A nanobody against an XRE family transcriptional regulator from Bacteroidota

This site mixes aromatic and aliphatic side chains with charges of both signs, spread across helices and loops. A binder has to cover the nonpolar surface while leaving the polar groups in contact with water or a suitable partner. The target is an XRE family transcriptional regulator from Bacteroidota, possibly a single domain of it, and the binder is a nanobody.

Target: MMTNTNLPSEIEQYVIDFVKQLRKDRKLSQEDIGNIIGVSRSYIQDIESLSRSATYNLDHINSLSDYFKLSPQAFLPPKAFPN

Starting design: QVQLQESGGGSVQAGGSLRLSCVASGSILIIYIMDWYRQAPGKQRELVAGITIDGNPLYGDFVKGRFTISRDNAKNTVYLQMDSLKPEDTAVYYCAALVTTASLRIRKYWGHGTQVTVSS

Folding the sequences together gives this model.
């Protein structure tokens, strides 16, 4: 079995998917998300790509939640992923 | 699966009012955002208004205070009160929702649309 240590966990992938769908719904670019959280466009590209070498941290989530006027809790799944 | 059902469309004279409703049903854990979009013939679909689960609204620039979005979280329903309607508001109005389904998947769902026609 090949394990890719760059793959996000299920909860990390949920956060990535949520942010991606949210930015698309609001017609924001990857650069726009980068500006909100203080990182480069290429950092966001890495988060959203199949080669994923980065994920969102809690400070990123706080900044995004403030921008989109959502609770930070909205970015996390409403219940845990089963083991 | 999730379904969105719009209602309240119709024909009115300029200066009139309409109230649109949209109910979401199905295997939904939570609805984070509900939106109204519109599409006139030959034009691209555009956001009219959106509202977060916490009740924070966002409006397209063309709305200019004429429309009010609201939601009832207990009924999974979003409303769009449209006042001072103009002929240029004529379009098909679509409901959309960003949800997490019972399987913990983030999905955007769309209604089939309701026609709004404003005559001069």
């Amino acid at each position: 079995m090949m394990t890719n240590t760059n793959l996000p966990s299920e909860i990390e992938q949920y956060v990535i998917d949520f942010v991606k769908q949210l930015r698309k719904d609001r017609k924001l670019s990857q650069e726009d998300i980068g500006n909100i959280i203080g990182v480069s466009r290429s950092y966001i590209q890495d988060i959203e790509s199949l080669s994923r070498s980065a994920t969102y941290n809690l400070d990123h989530i706080n900044s995004l939640s403030d921008y989109f006027k959502l609770s930070p809790q909205a970015f996390l799944p409403p219940k845990a992923f089963p083991n | 699966q999730v379904q969105l059902q719009e209602s309240g469309g119709g024909s009115v004279q300029a200066g009139g009012s309409l109230r649109l409703s949209c109910v979401a049903s199905g295997s939904i854990l939570i609805i984070y955002i509900m939106d109204w979009y519109r599409q006139a013939p030959g034009k691209q679909r555009e956001l009219v208004a959106g509202i977060t689960i916490d009740g924070n609204p966002l409006y397209g620039d063309f709305v200019k205070g004429r429309f009010t979005i609201s939601r009832d979280n207990a009924k999974n329903t979003v409303y769009l009160q449209m006042d001072s309607l103009k002929p240029e508001d004529t379009a098909v109005y679509y409901c959309a929702a960003l949800v997490t389904t019972a399987s913990l998947r983030i999905r955007k769902y769309w209604g089939h649309g309701t026609q709004v026609t404003v005559s001069s």

All structures and binding effects here are computed predictions, not measurements. Residues are numbered sequentially along each chain, without an antibody numbering scheme. Every edit is to the binder, and each step is compared with the working design, the best so far.

In step 1, Y32->H and T100->S together produce no net change in predicted binding. In CDR1, histidine keeps the hydrogen bond to target Y14 and the packing on F18, but loses A74. In CDR3, serine also hydrogen-bonds to Y14 but gives up packing on Y14 and P78, while binder I30 picks up P78. The smaller pair seems to preserve enough of the interface, though neither edit is kept.

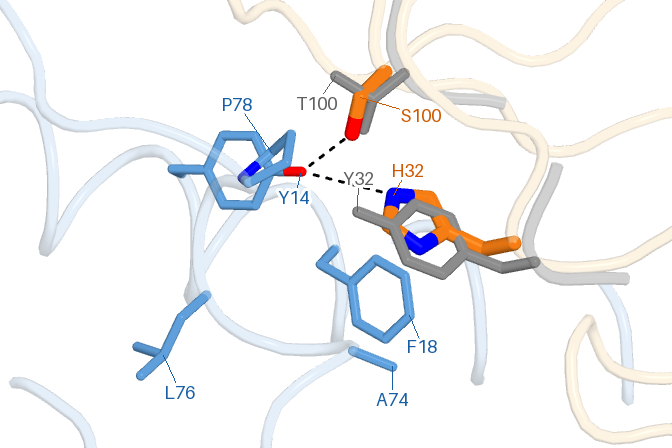
Y32->H and T100->S beside target Y14, F18, A74 and P78, with old side chains gray, new ones orange and target residues blue. Throughout, dashed lines are the polar contacts of just the one model drawn; the text goes by what most predictions agree on, which may be fewer bonds.

In step 2, T52->N is predicted to leave the nanobody a weaker binder. The CDR2 threonine packs on target L70, whereas the asparagine variant cannot be placed with confidence. A polar amide may be a poor neighbor for that leucine, but there are no reliable contacts to confirm it. T52 stays.

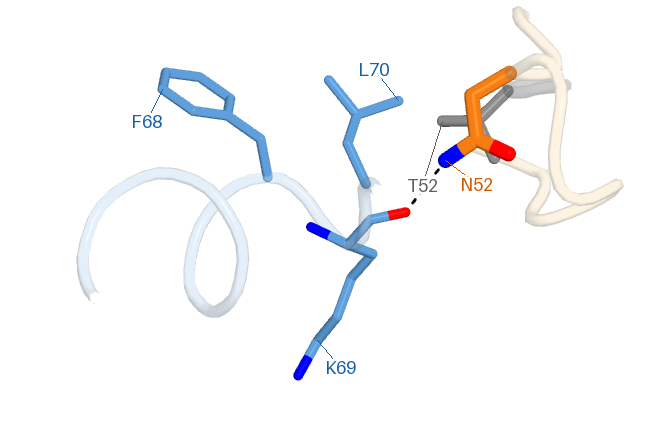
T52->N near target F68, K69 and L70.

Step 3, N56->F, is expected to strengthen the complex. The CDR2 asparagine hydrogen-bonds to the backbone of target K69 and packs against that residue, and phenylalanine retains only the packing. Lysine has a long hydrocarbon stem, and a flat ring lying against it plausibly repays the lost hydrogen bond. F56 joins the working design.

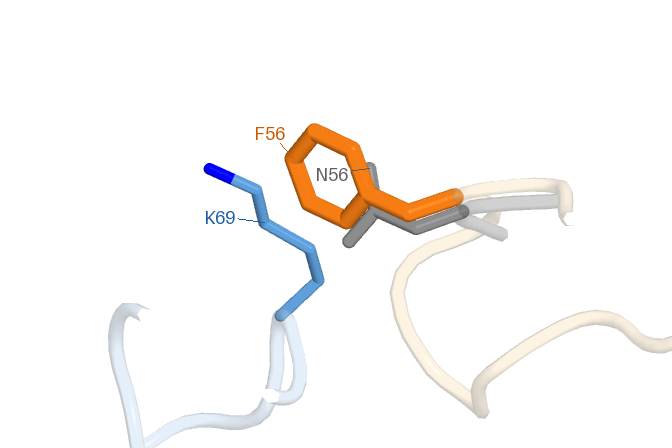
N56->F beside target K69.

In step 4, L29->V produces no net change in modelled binding. Both side chains pack on target P78 from CDR1, so the shorter one apparently reaches far enough. Elsewhere, binder I106 loses contact with target D17 at no evident cost. L29 is retained.

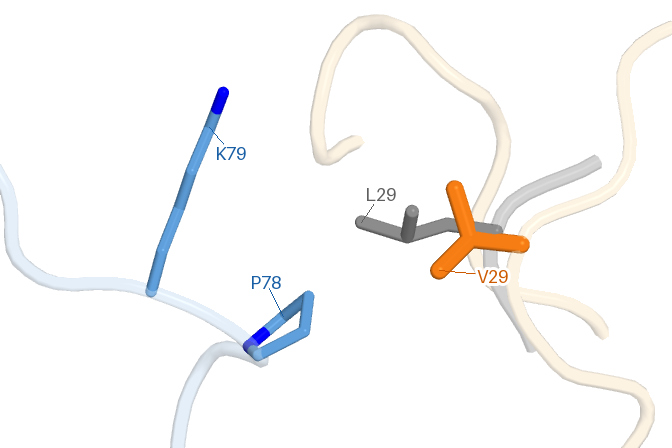
L29->V near target P78 and K79.

Step 5 pairs L29->T with T52->I and gives a weaker predicted binder. In the working design, L29 rests on target P78, while T52 now packs on target K69 and L70 and hydrogen-bonds to the K69 backbone. The variant has no dependable pose. One edit puts a hydroxyl at a nonpolar contact and the other removes a hydroxyl from a hydrogen-bonding position, so either could be responsible. Both are dropped.

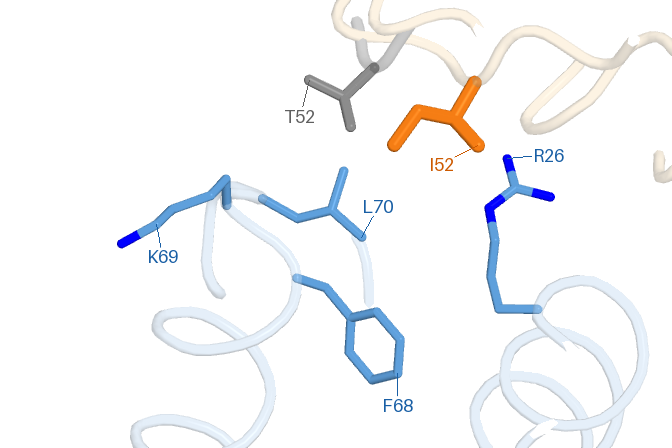
T52->I near target R26, F68, K69 and L70.

Step 6, F56->L, is expected to weaken the complex greatly. Phenylalanine packs on target K69, but with leucine the binder's placement becomes uncertain. Both are hydrophobic, so the advantage of F56 probably depends on the size or flatness of its ring. Phenylalanine stays.

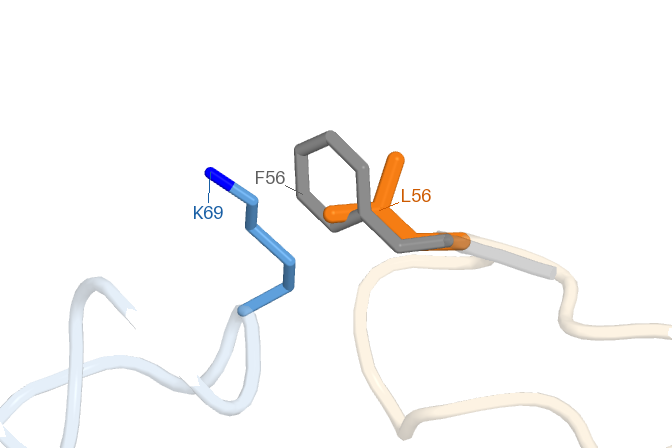
F56->L beside target K69.

Introduced into the working design at step 7, K108->S produces a large gain in predicted binding. The CDR3 lysine packs on target D25 and forms a salt bridge with it. Serine instead hydrogen-bonds to both D25 and Q21, and packs on Q21. The wider interface shifts too: binder I33 meets target L70, binder L98 meets target L22, and the backbone of binder R45 hydrogen-bonds to target K27. Binder D35 is no longer close to the like charge of target D25, and binder L58 eases off target R26. A short side chain may let the helix settle into a better fit, worth more than the salt bridge. S108 is carried forward.

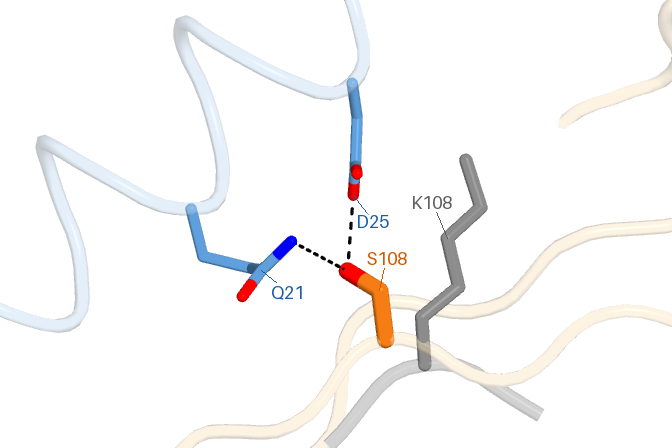
K108->S beside target Q21 and D25.

In step 8, T52->N leaves the nanobody a weaker binder in the model. Asparagine keeps the hydrogen bond to the target K69 backbone and the contact with L70, but stops packing on K69. The link from binder R45 to target K27 also goes. Threonine's compact, branched shape seems to add something beyond hydrogen bonding, and it is kept.

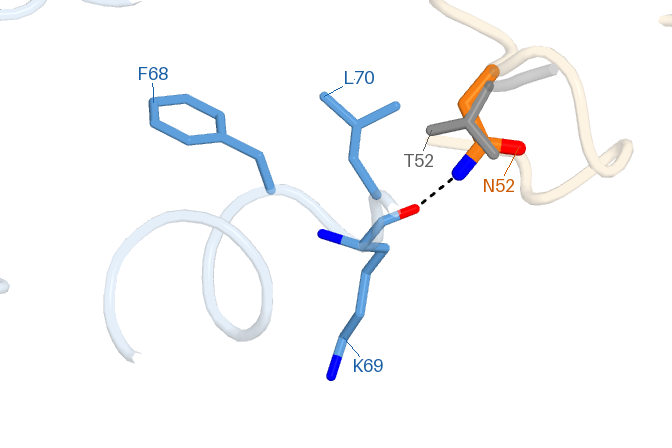
T52->N beside target F68, K69 and L70.

Step 9 combines I31->V with T52->N and is expected to weaken the complex. Neither isoleucine nor valine at this CDR1 position touches the target consistently. N52 again holds the hydrogen bond and the L70 contact without packing on target K69. Since T52->N alone gives a similar loss, it is the likelier cause. Neither edit is adopted.

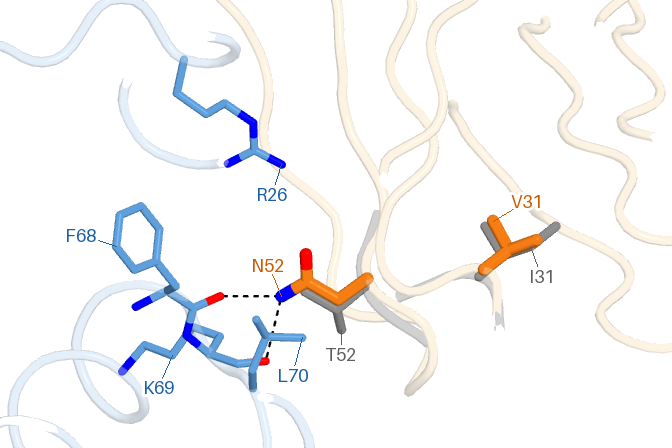
I31->V and T52->N, with target R26, F68, K69 and L70.

In step 10, L58->Y produces a large loss in computed binding. The CDR2 leucine only grazes target R26, whereas tyrosine packs on it and hydrogen-bonds to it. These added contacts do not explain the loss, although a bulky ring could crowd an arginine that already pairs with binder D35. L58 remains.

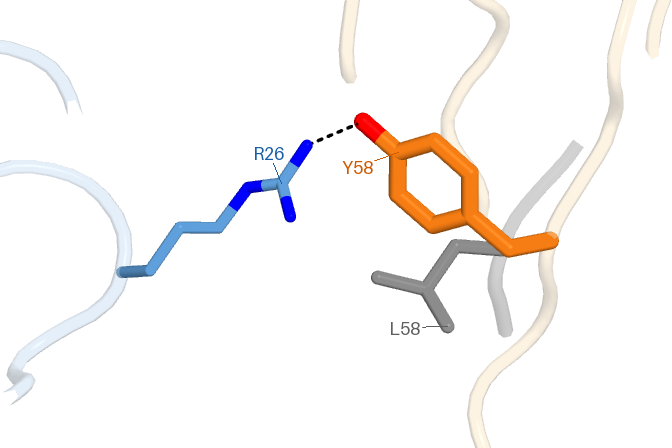
L58->Y beside target R26.

Step 11, D35->E, makes the nanobody a much weaker predicted binder. Both acids form a salt bridge from CDR1 to target R26, so the contacts reveal no cause. Glutamate's extra methylene may force a less comfortable geometry on the same charge pair. D35 is kept.

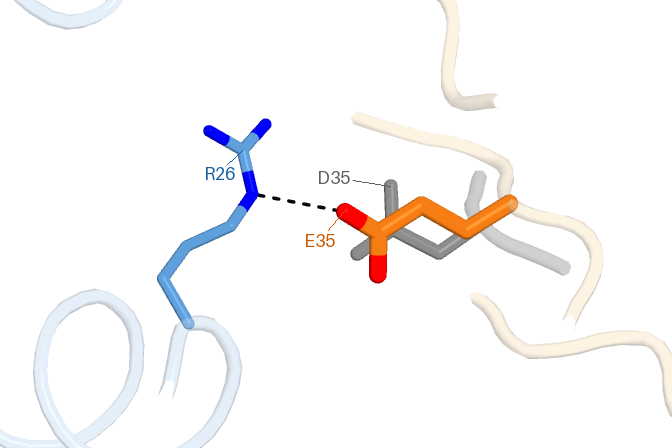
D35->E beside target R26.

Step 12, S108->Y, is expected to weaken the complex sharply. Tyrosine packs on target Q21 and D25 and hydrogen-bonds to D25, but lacks serine's hydrogen bond to Q21. Binder R45 also loses target K27, and binder I106 loses target D17. With both lysine and tyrosine faring far worse than serine, limited room is a reasonable inference. S108 stays.

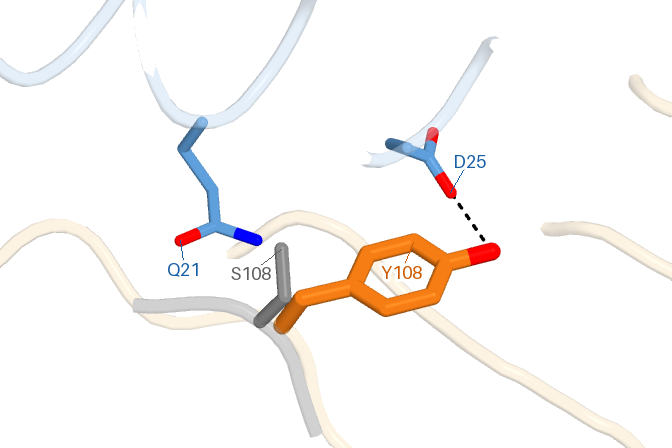
S108->Y beside target Q21 and D25.

In step 13, T100->V produces no net change in predicted binding. Valine has nearly threonine's shape but no hydroxyl, so the hydrogen bond to target Y14 gives way to a faint contact. Binder Y32 meanwhile gains packing on target L70. The bond is either worth little or offset by that gain, and T100 remains.

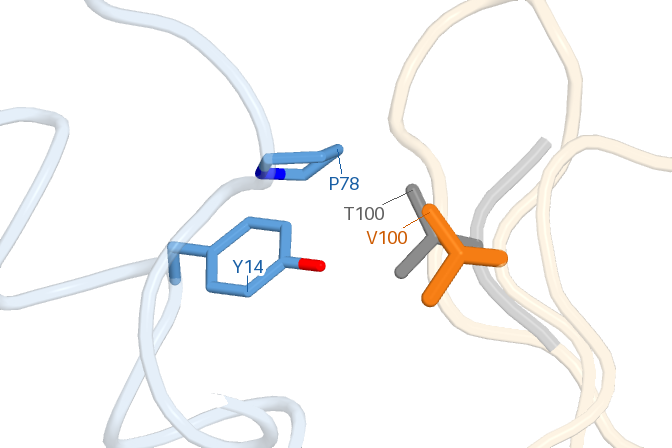
T100->V near target Y14 and P78.

In step 14, L58->I leaves an equally good binder by prediction. Each isomer only brushes target R26, and moving the branch point offers the charged guanidinium nothing new. The working design is unchanged.

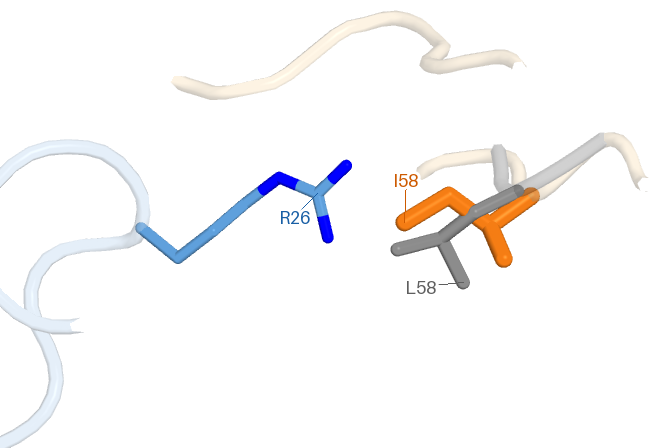
L58->I beside target R26.

Step 15, L58->E with L98->M, is expected to strengthen the complex. Glutamate turns a marginal contact into a salt bridge with target R26, which also gains a hydrogen bond from binder Y37 and packing from binder L47, both framework residues. In CDR3, methionine packs on target F18, Q21 and L22, just as leucine does. The visible changes center on the arginine, but neither edit is tested alone, so the credit cannot be divided. Both enter the working design.

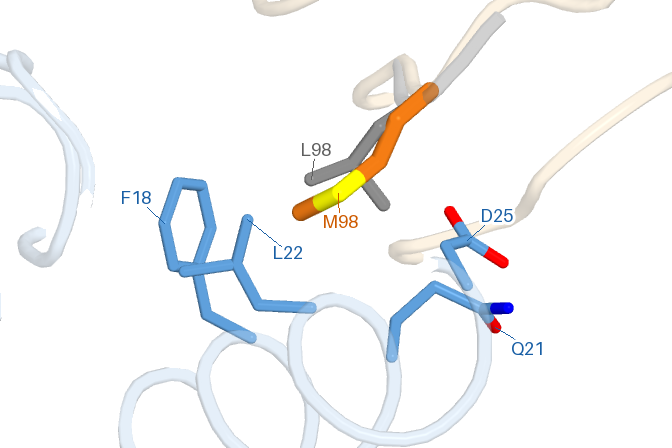
L98->M beside target F18, Q21, L22 and D25.

In step 16, E58->Q and M98->Y together produce a large loss in modelled binding. Neutral glutamine gives up the salt bridge and hardly reaches target R26. Tyrosine keeps methionine's packing partners and adds hydrogen bonds to the backbone of target F18 and L22. However, binder Y32 loses its hydrogen bond to target Y14, and binder Y37 loses its bond to R26. The missing charge, the larger ring or both may be to blame, and E58 and M98 stay.

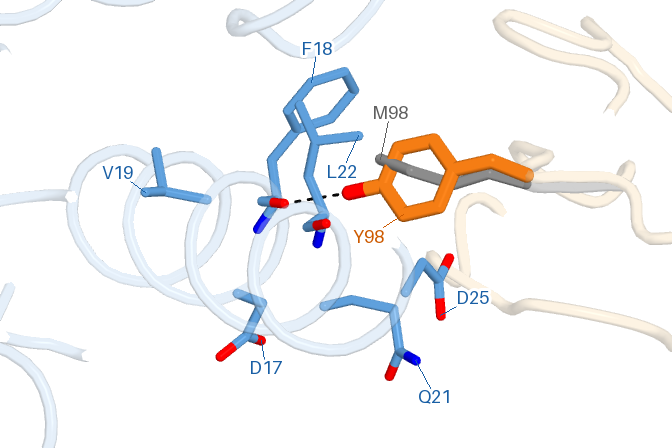
M98->Y beside target F18, Q21, L22 and D25.

In step 17, T52->N gives a weaker predicted binder. As before, the backbone hydrogen bond and the L70 contact survive while packing on target K69 is lost. This time binder I33 also leaves target L70, and binder T100 leaves target P78. The same outcome in different backgrounds suggests a local preference for threonine, which is retained.

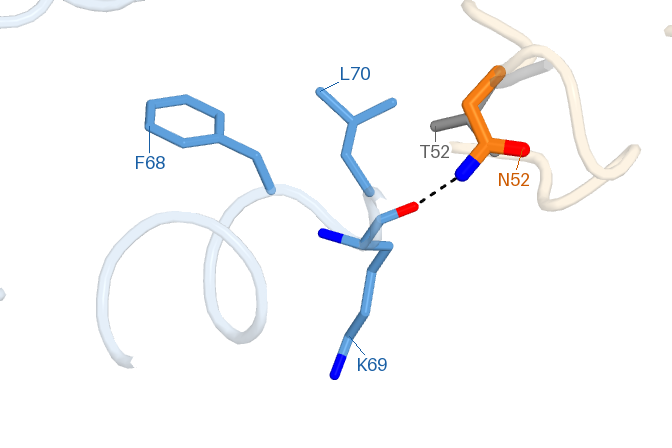
T52->N next to target F68, K69 and L70.

Step 18, I106->V, is expected to leave the strength of the complex about the same. In CDR3, valine still packs on target Y14, F18 and Q21 but no longer reaches D17, and binder I30 slips off target P78. Those contacts appear to contribute little. I106 remains.

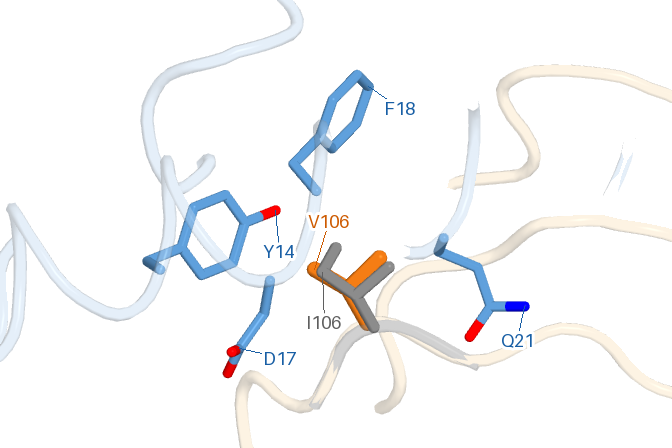
I106->V beside target Y14, D17, F18 and Q21.

The best design overall comes from step 15 and carries N56->F, L58->E, L98->M and K108->S. It is predicted to bind far better than the starting design, with a confidently modelled interface.

Final design: QVQLQESGGGSVQAGGSLRLSCVASGSILIIYIMDWYRQAPGKQRELVAGITIDGFPEYGDFVKGRFTISRDNAKNTVYLQMDSLKPEDTAVYYCAAMVTTASLRIRSYWGHGTQVTVSS

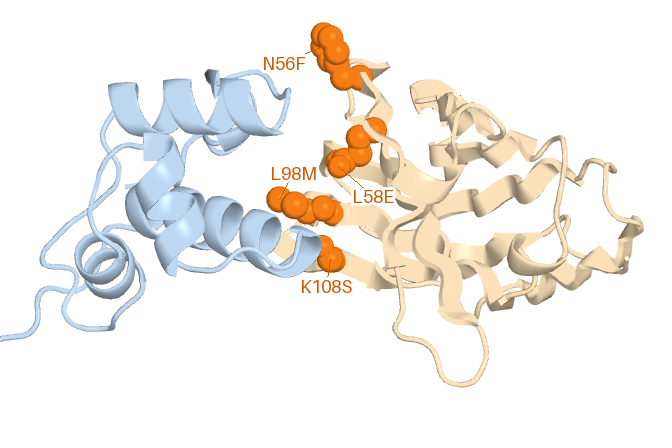
The final complex, with the target pale blue, the binder pale orange and the side chains that differ from the start as orange spheres.

The predictions favor a small polar side chain at binder position 108, with serine bonding to target Q21 and D25. Against the target's K69 and L70, they favor an aromatic ring at 56 and threonine at 52. Target R26 is best served by aspartate at 35, with glutamate at 58 supported only in combination with methionine at 98, which packs on target F18, Q21 and L22. The patch around target Y14, F18 and P78 is more forgiving, accepting valine at binder position 29, 100 or 106 without predicted gain or loss.

The predictions argue against lysine or tyrosine at 108, tyrosine at 58, leucine at 56, asparagine at 52 and the longer acid at 35. On this target, a side chain's size and shape appear to matter as much as whether it can add a hydrogen bond or salt bridge.